# A minibinder against a Cotesia NTR domain-containing protein

The target was an NTR domain-containing protein from Cotesia.

Target sequence: MIRFVFLLTLSLATIYEANACSCAAFPLQQLFCESDFVIKMKIEDILKNEQSPYLMYKVNVLETYKASDAAKTALKNELVATNPESGICGLMYQRDDVVVVGGTVTNGLSHISLCELHIENAKKIAAKETNLRENYIKSCVSVV

Starting binder: DEEKKIFFIFFKKKLKRYYYLLYYYYDLKEALKEGGKRRKRYKAQLKNVKKKLKRTKIQLIIMIIIFILFA

The predicted pose of the binder on its target:
Amino acid sequence: MIRFVFLLTLSLATIYEANACSCAAFPLQQLFCESDFVIKMKIEDILKNEQSPYLMYKVNVLETYKASDAAKTALKNELVATNPESGICGLMYQRDDVVVVGGTVTNGLSHISLCELHIENAKKIAAKETNLRENYIKSCVSVV
Amino acid sequence: DEEKKIFFIFFKKKLKRYYYLLYYYYDLKEALKEGGKRRKRYKAQLKNVKKKLKRTKIQLIIMIIIFILFA
């Protein structure tokens, strides 16, 4: 009985934790402008190493909407990193998923997350294609 | 026993989450140094991750206290 109360208390403590990723909300226009790269990619392989703090995707880049010089260099290895769990804002994809993502390059590593630009639904990607190709880049203010 | 075993499974899982949050926090700090144009967005996300780190740390401490009191 005391042991059951101990287990119940432990379960409540773990459930009470908010496991969902929390992001500050920003419009796609701003996420696009602030990203080092925005690409359409297909997931070719999922490379998970329990010793690594990252989940790595081997990708095929289908289209590049935006890339800094650092991002062009970083994406040559065809690897994209994310956080290893969705609760810490990782993007959880399966092999053969085709997605649009934007991210940042830090220390030569291309990184994506739930708090960056991401579009997974094929109809939503198609609906945004003109913005991704032409309109978002025109409205990026380089000052400030 | 079984109850201690279950405790250590949950404790290890929460500790691993704290570890991953800590790496994410330092990645954001490093990105903030380099991305002046992204300063507001990274500061906002850094603040959110710092809150999760503090919450997870407190939960780890509470789990230890409960273990000491009932073990």

All structures and binding effects described here were predicted by computation, and none was measured.

## Along the two binder helices

All told, the Gln45 to Lys variant was predicted to bind far more weakly than the starting design, which remained the baseline. On the binder's second helix, Gln45 had hydrogen-bonded to the target's Ser22 backbone and rested against Cys115. Lysine gave no reliable pose, so a poor fit for its longer, charged side chain could only be inferred.

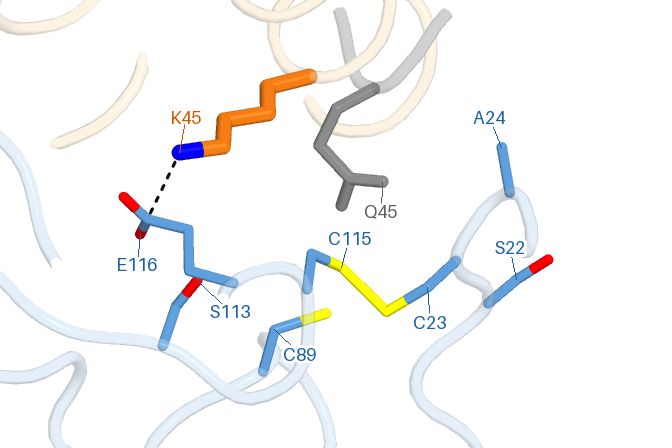
Gln45 to Lys near target Ser22 and Cys115, with the old side chain gray, the new one orange and target residues blue. Dashes in these pictures mark polar contacts in a single prediction; the text goes by what most predictions agree on, which may be fewer bonds.

The computed effect of Ala44 to Ile was an improvement, and it entered the baseline. Alanine had only grazed target Ala24, while isoleucine also brushed Phe26. Extra nonpolar surface probably helped, though the contacts were light.

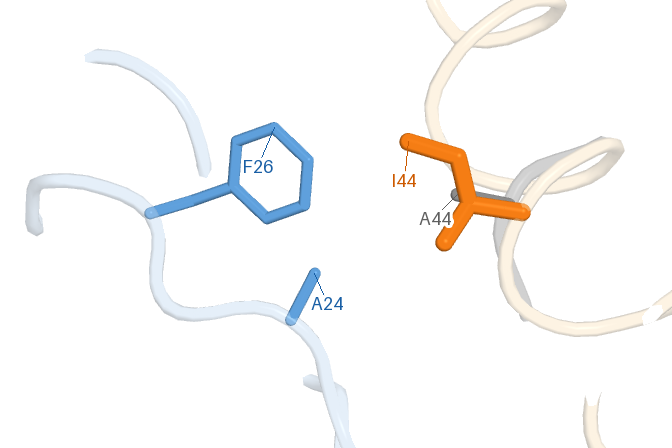
Ala44 to Ile beside target Ala24 and Phe26.

Tyr23 to Met, on the first helix, was predicted to make a looser binder and was dropped. Both side chains lay against target Pro53, but the pose shifted and binder Glu30 left target Thr106. A flexible chain may have supported the arrangement less well than a rigid ring.

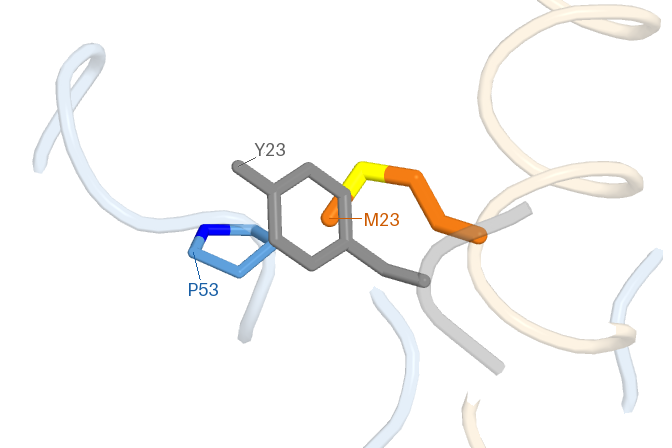
Tyr23 to Met beside target Pro53.

Ile66 to Leu seemed inconsequential for predicted binding and was not kept. This second-helix position traded a glancing contact with target Leu10 for one with Thr9, leaving little to separate the isomers.

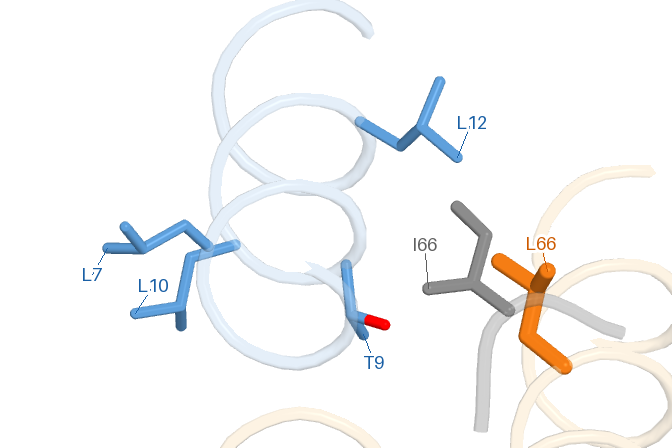
Ile66 to Leu near target Thr9 and Leu10.

## The target loops around Ala20 and Gly87

After Tyr20 to Asp and Tyr24 to Asn, the binder was predicted to bind more tightly, and both joined the baseline. Tyr20 had covered target Pro53, Pro84 and Ile88, and Tyr24 had met Asn83 and Cys89. In a shifted pose, Asp20 sat against Gly87 and Ile88, while Asn24 hydrogen-bonded to the backbone of target Ala20 and Gly87.

Asp20 was near the like charge of target Glu85, but binder Lys16 now formed a salt bridge with that glutamate. Smaller side chains perhaps let the helix settle against the loops, though neither change was tested alone.

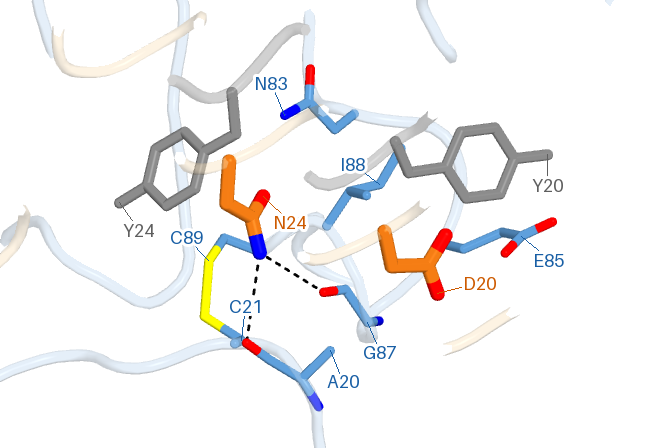
Tyr20 to Asp and Tyr24 to Asn near target Ala20, Glu85, Gly87 and Ile88.

Predicted affinity for the Arg17 to Val variant went up, making it the baseline. Arginine had paired with target Glu17, hydrogen-bonded to the Asn19 backbone and touched Ala20. Valine simply nestled against Ala18 and Ala20. A compact nonpolar group apparently suited these alanines better than a long charged one, even at the cost of a salt bridge.

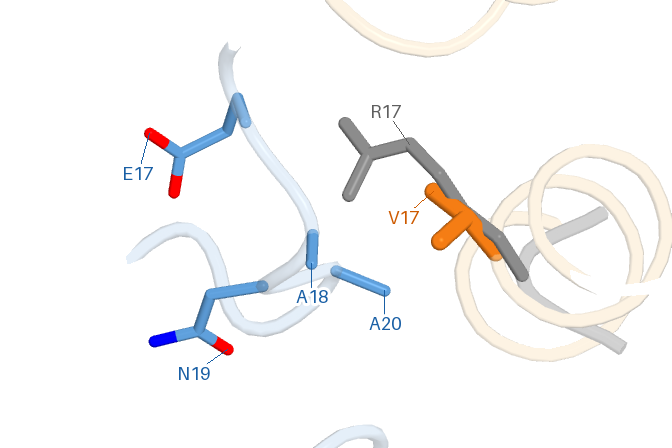
Arg17 to Val beside target Glu17, Ala18, Asn19 and Ala20.

## The target's N-terminal helix and acidic patch

Overall, the Phe10 to Leu variant was expected to bind no differently and was set aside. Phenylalanine had lacked a steady partner. Leucine reached the target's Leu10, and binder Glu3 and Ile6 gained contacts on the same target helix, without evident benefit.

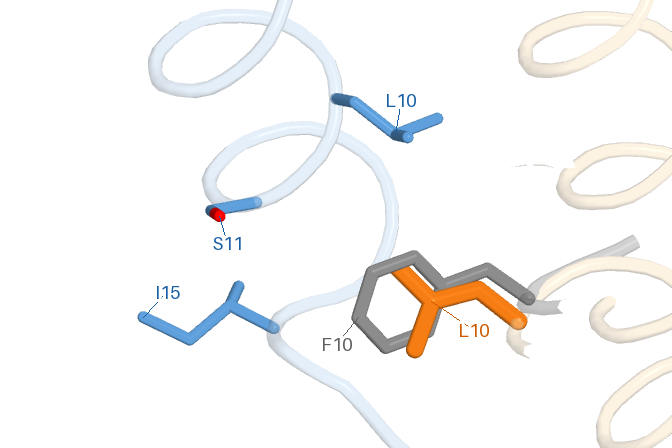
Binder Phe10 to Leu near target Leu10, Ser11 and Ile15.

The modelled effect of Tyr42 to Arg with Lys52 to Phe was a large reduction in binding, so both were discarded. On the second helix, Tyr42 had hydrogen-bonded to target Glu116, and Lys52 to Ser22. Phenylalanine could not supply such a bond, but with no dependable pose the loss could not be assigned to either change.

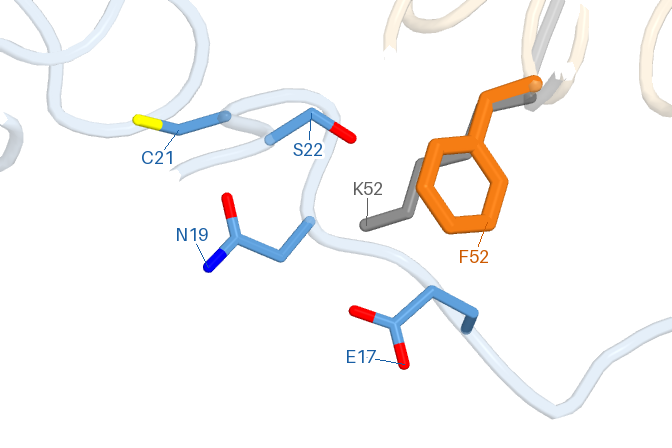
Lys52 to Phe near target Asn19 and Ser22, with the variant laid onto the earlier design's pose.

Tyr23 to Ser with Lys37 to His was expected to make a much looser binder, and the baseline stood. Tyr23 had been leaning on target Ile88, which serine scarcely reached. In the binder's connecting loop, His37 stayed against target Glu34 and bonded to its backbone, but lacked lysine's salt bridge to Asp36. Binder Tyr42 also lost its bond to Glu116. Lost bulk, lost charge or both could have been responsible.

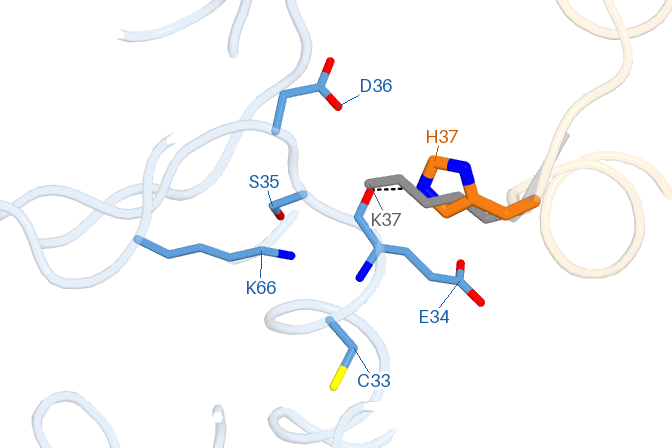
Lys37 to His near target Glu34, Asp36 and Lys66.

Lys37 to Tyr with Lys52 to Thr appeared unfavorable to predicted binding and was not retained. Tyr37 replaced the salt bridge to target Asp36 with a hydrogen bond. Thr52 still bonded to Ser22 but no longer packed against it. Binder Arg38, Arg41 and Tyr42 also lost contacts, suggesting that the grip around the acidic patch had loosened.

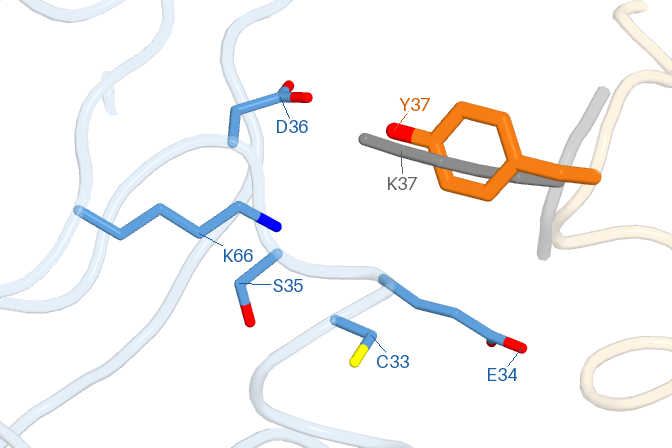
Lys37 to Tyr near target Glu34 and Asp36.

## The central loops and their flanks

After Asn24 to Gln and Lys52 to Glu, the binder was expected to bind about as before, and neither was adopted. Gln24 preserved the backbone bonds to target Ala20 and Gly87, added one to Ser22, and exchanged Ile88 contact for Cys21 and Cys89. Glu52 lost lysine's bond to Ser22 and hardly touched it. Gains and losses may have cancelled, or both may have been minor.

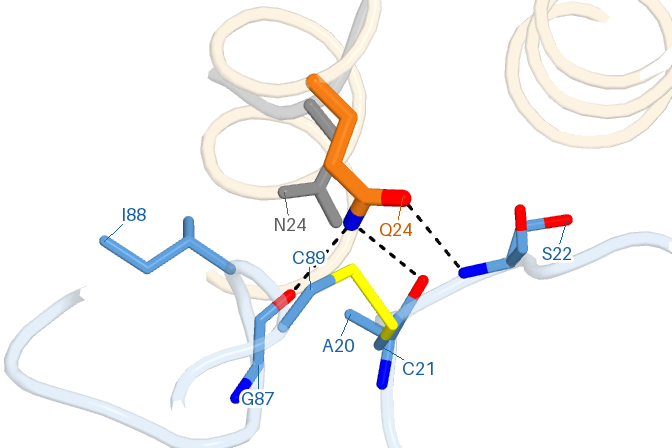
Asn24 to Gln among target Ala20, Cys21, Ser22, Gly87 and Cys89.

Predicted affinity for the Glu3 to Asp variant stayed about the same, so Glu3 remained. Near the binder's N-terminus, glutamate had held no consistent contact in this baseline. Aspartate formed a salt bridge with target Arg3 and touched Phe6, but this peripheral pairing seemed to be worth little.

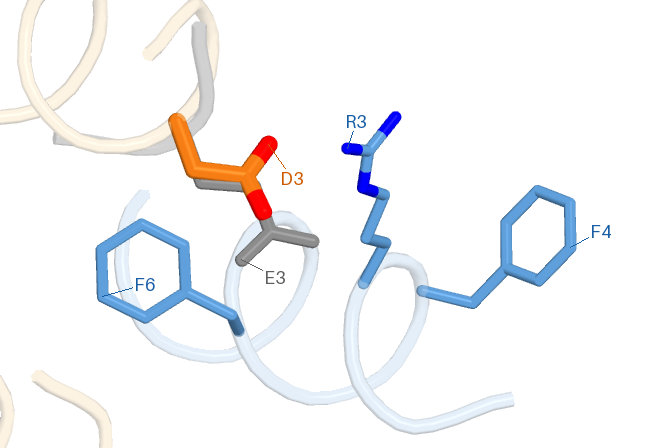
Asp in place of binder Glu3, near target Arg3 and Phe6.

On balance, the Asp20 to Thr variant was predicted to bind more weakly and was dropped. Aspartate had lain against target Ala20, Gly87 and Ile88. Threonine kept Ile88 but, in a shifted pose, bonded to the Pro53 backbone and met Tyr54, Asn83 and Pro84. Binder Val17 and Leu21 left target Ala20, and Lys16 lost its salt bridge to Glu85. Removing a like-charge pairing apparently did not repay this move toward the site Tyr20 had occupied.

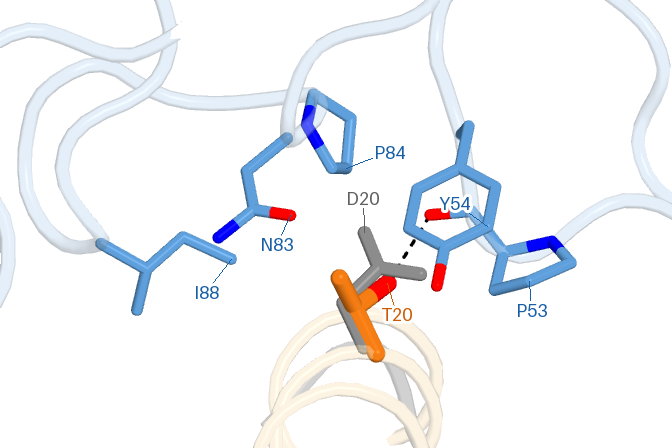
Asp20 to Thr near target Pro53, Tyr54, Pro84 and Ile88, with the old binder laid onto the new pose.

The computed effect of Arg38 to Lys with Phe70 to Tyr was a reduction in binding, leaving the baseline unchanged. Lys38 still reached target Glu34 and Thr104, but lacked arginine's salt bridge to Asp36 and bond to the Glu34 backbone. Binder Lys37 and Tyr42 also lost their links to Asp36 and Glu116. Tyr70 met target Ile2 and Phe6, where phenylalanine had no steady contact. The loss of arginine's broad hydrogen-bonding group was a plausible cause, though it was not isolated.

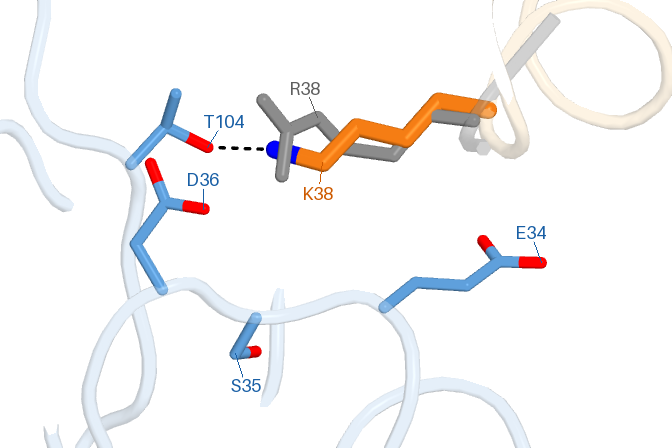
Arg38 to Lys near target Glu34, Asp36 and Thr104.

Glu3 to Val was predicted to leave the binder neither tighter nor looser, and it was not kept. Unlike the baseline's glutamate, valine rested on target Arg3 and Phe6. With aspartate also neutral, the position seemed indifferent to charge.

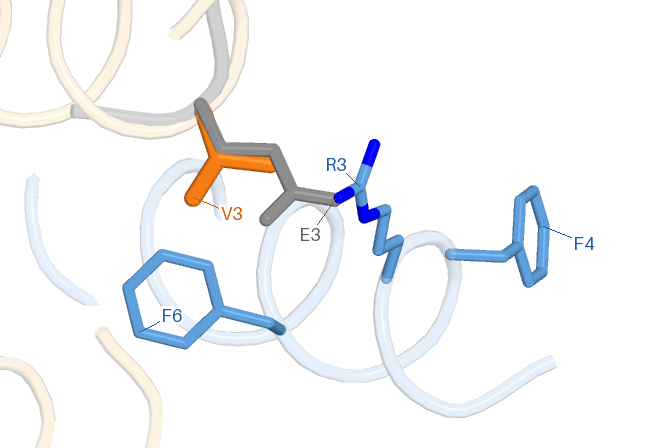
Binder Glu3 to Val near target Arg3 and Phe6.

Leu21 to Ile with Asp27 to Glu seemed favorable to predicted binding, and both were carried forward. Ile21 lay on target Ala20 as leucine had. Asp27 had lacked a steady partner, whereas the longer Glu27 hydrogen-bonded to target Asn83. That reach may have helped, but the changes were not separated, and binder Lys52 also moved its bond from Ser22 to the Asn19 backbone.

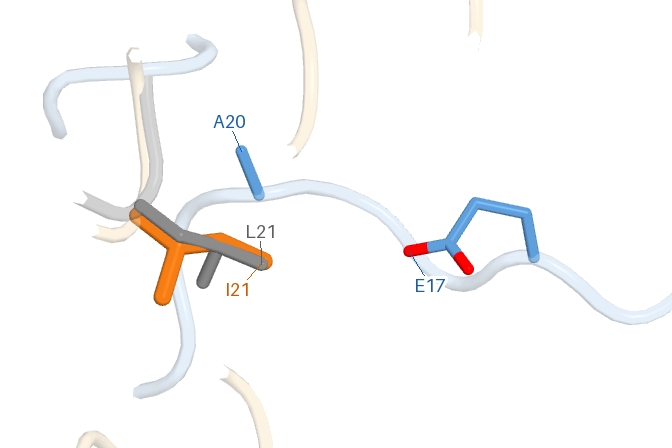
Leu21 to Ile near target Glu17 and Ala20.

## The whole interface

The best design combined Val17, Asp20, Ile21, Asn24, Glu27 and Ile44. It was predicted to bind far better than the start, with a confidently modelled interface.

Final binder: DEEKKIFFIFFKKKLKVYYDILYNYYELKEALKEGGKRRKRYKIQLKNVKKKLKRTKIQLIIMIIIFILFA

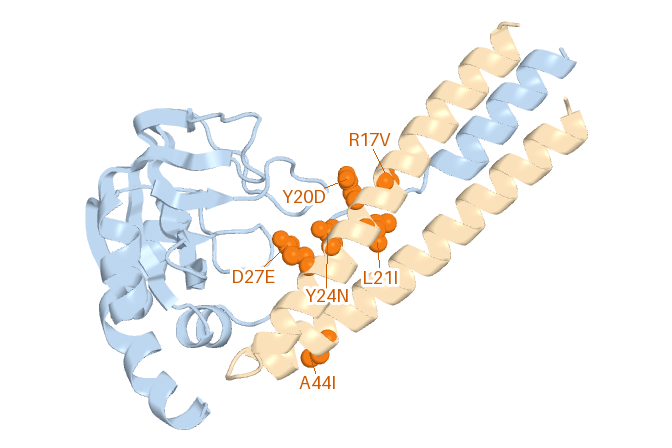
The final complex, with the target pale blue, the binder pale orange and side chains that differ from the start as orange spheres.

On the binder's first helix, the predictions favored compact residues facing the target loops: Val17 by target Ala20, and Asp20 with Asn24 by Gly87 and Ile88. They also favored an aromatic Tyr23, and Ile21 together with a Glu27 long enough to reach target Asn83.

On the connecting loop and second helix, they favored keeping Lys37 and Arg38 at target Glu34 and Asp36, with Tyr42 bonding to Glu116. Arg41, never varied, paired with Glu34 and Glu116. A larger nonpolar residue was preferred at binder position 44, near target Phe26.

The predictions argued against Lys45, Met23 and Thr20 in the binder and, less directly, against disturbing the residues facing the acidic patch. Extra contacts with the target's N-terminal helix brought no clear predicted gain.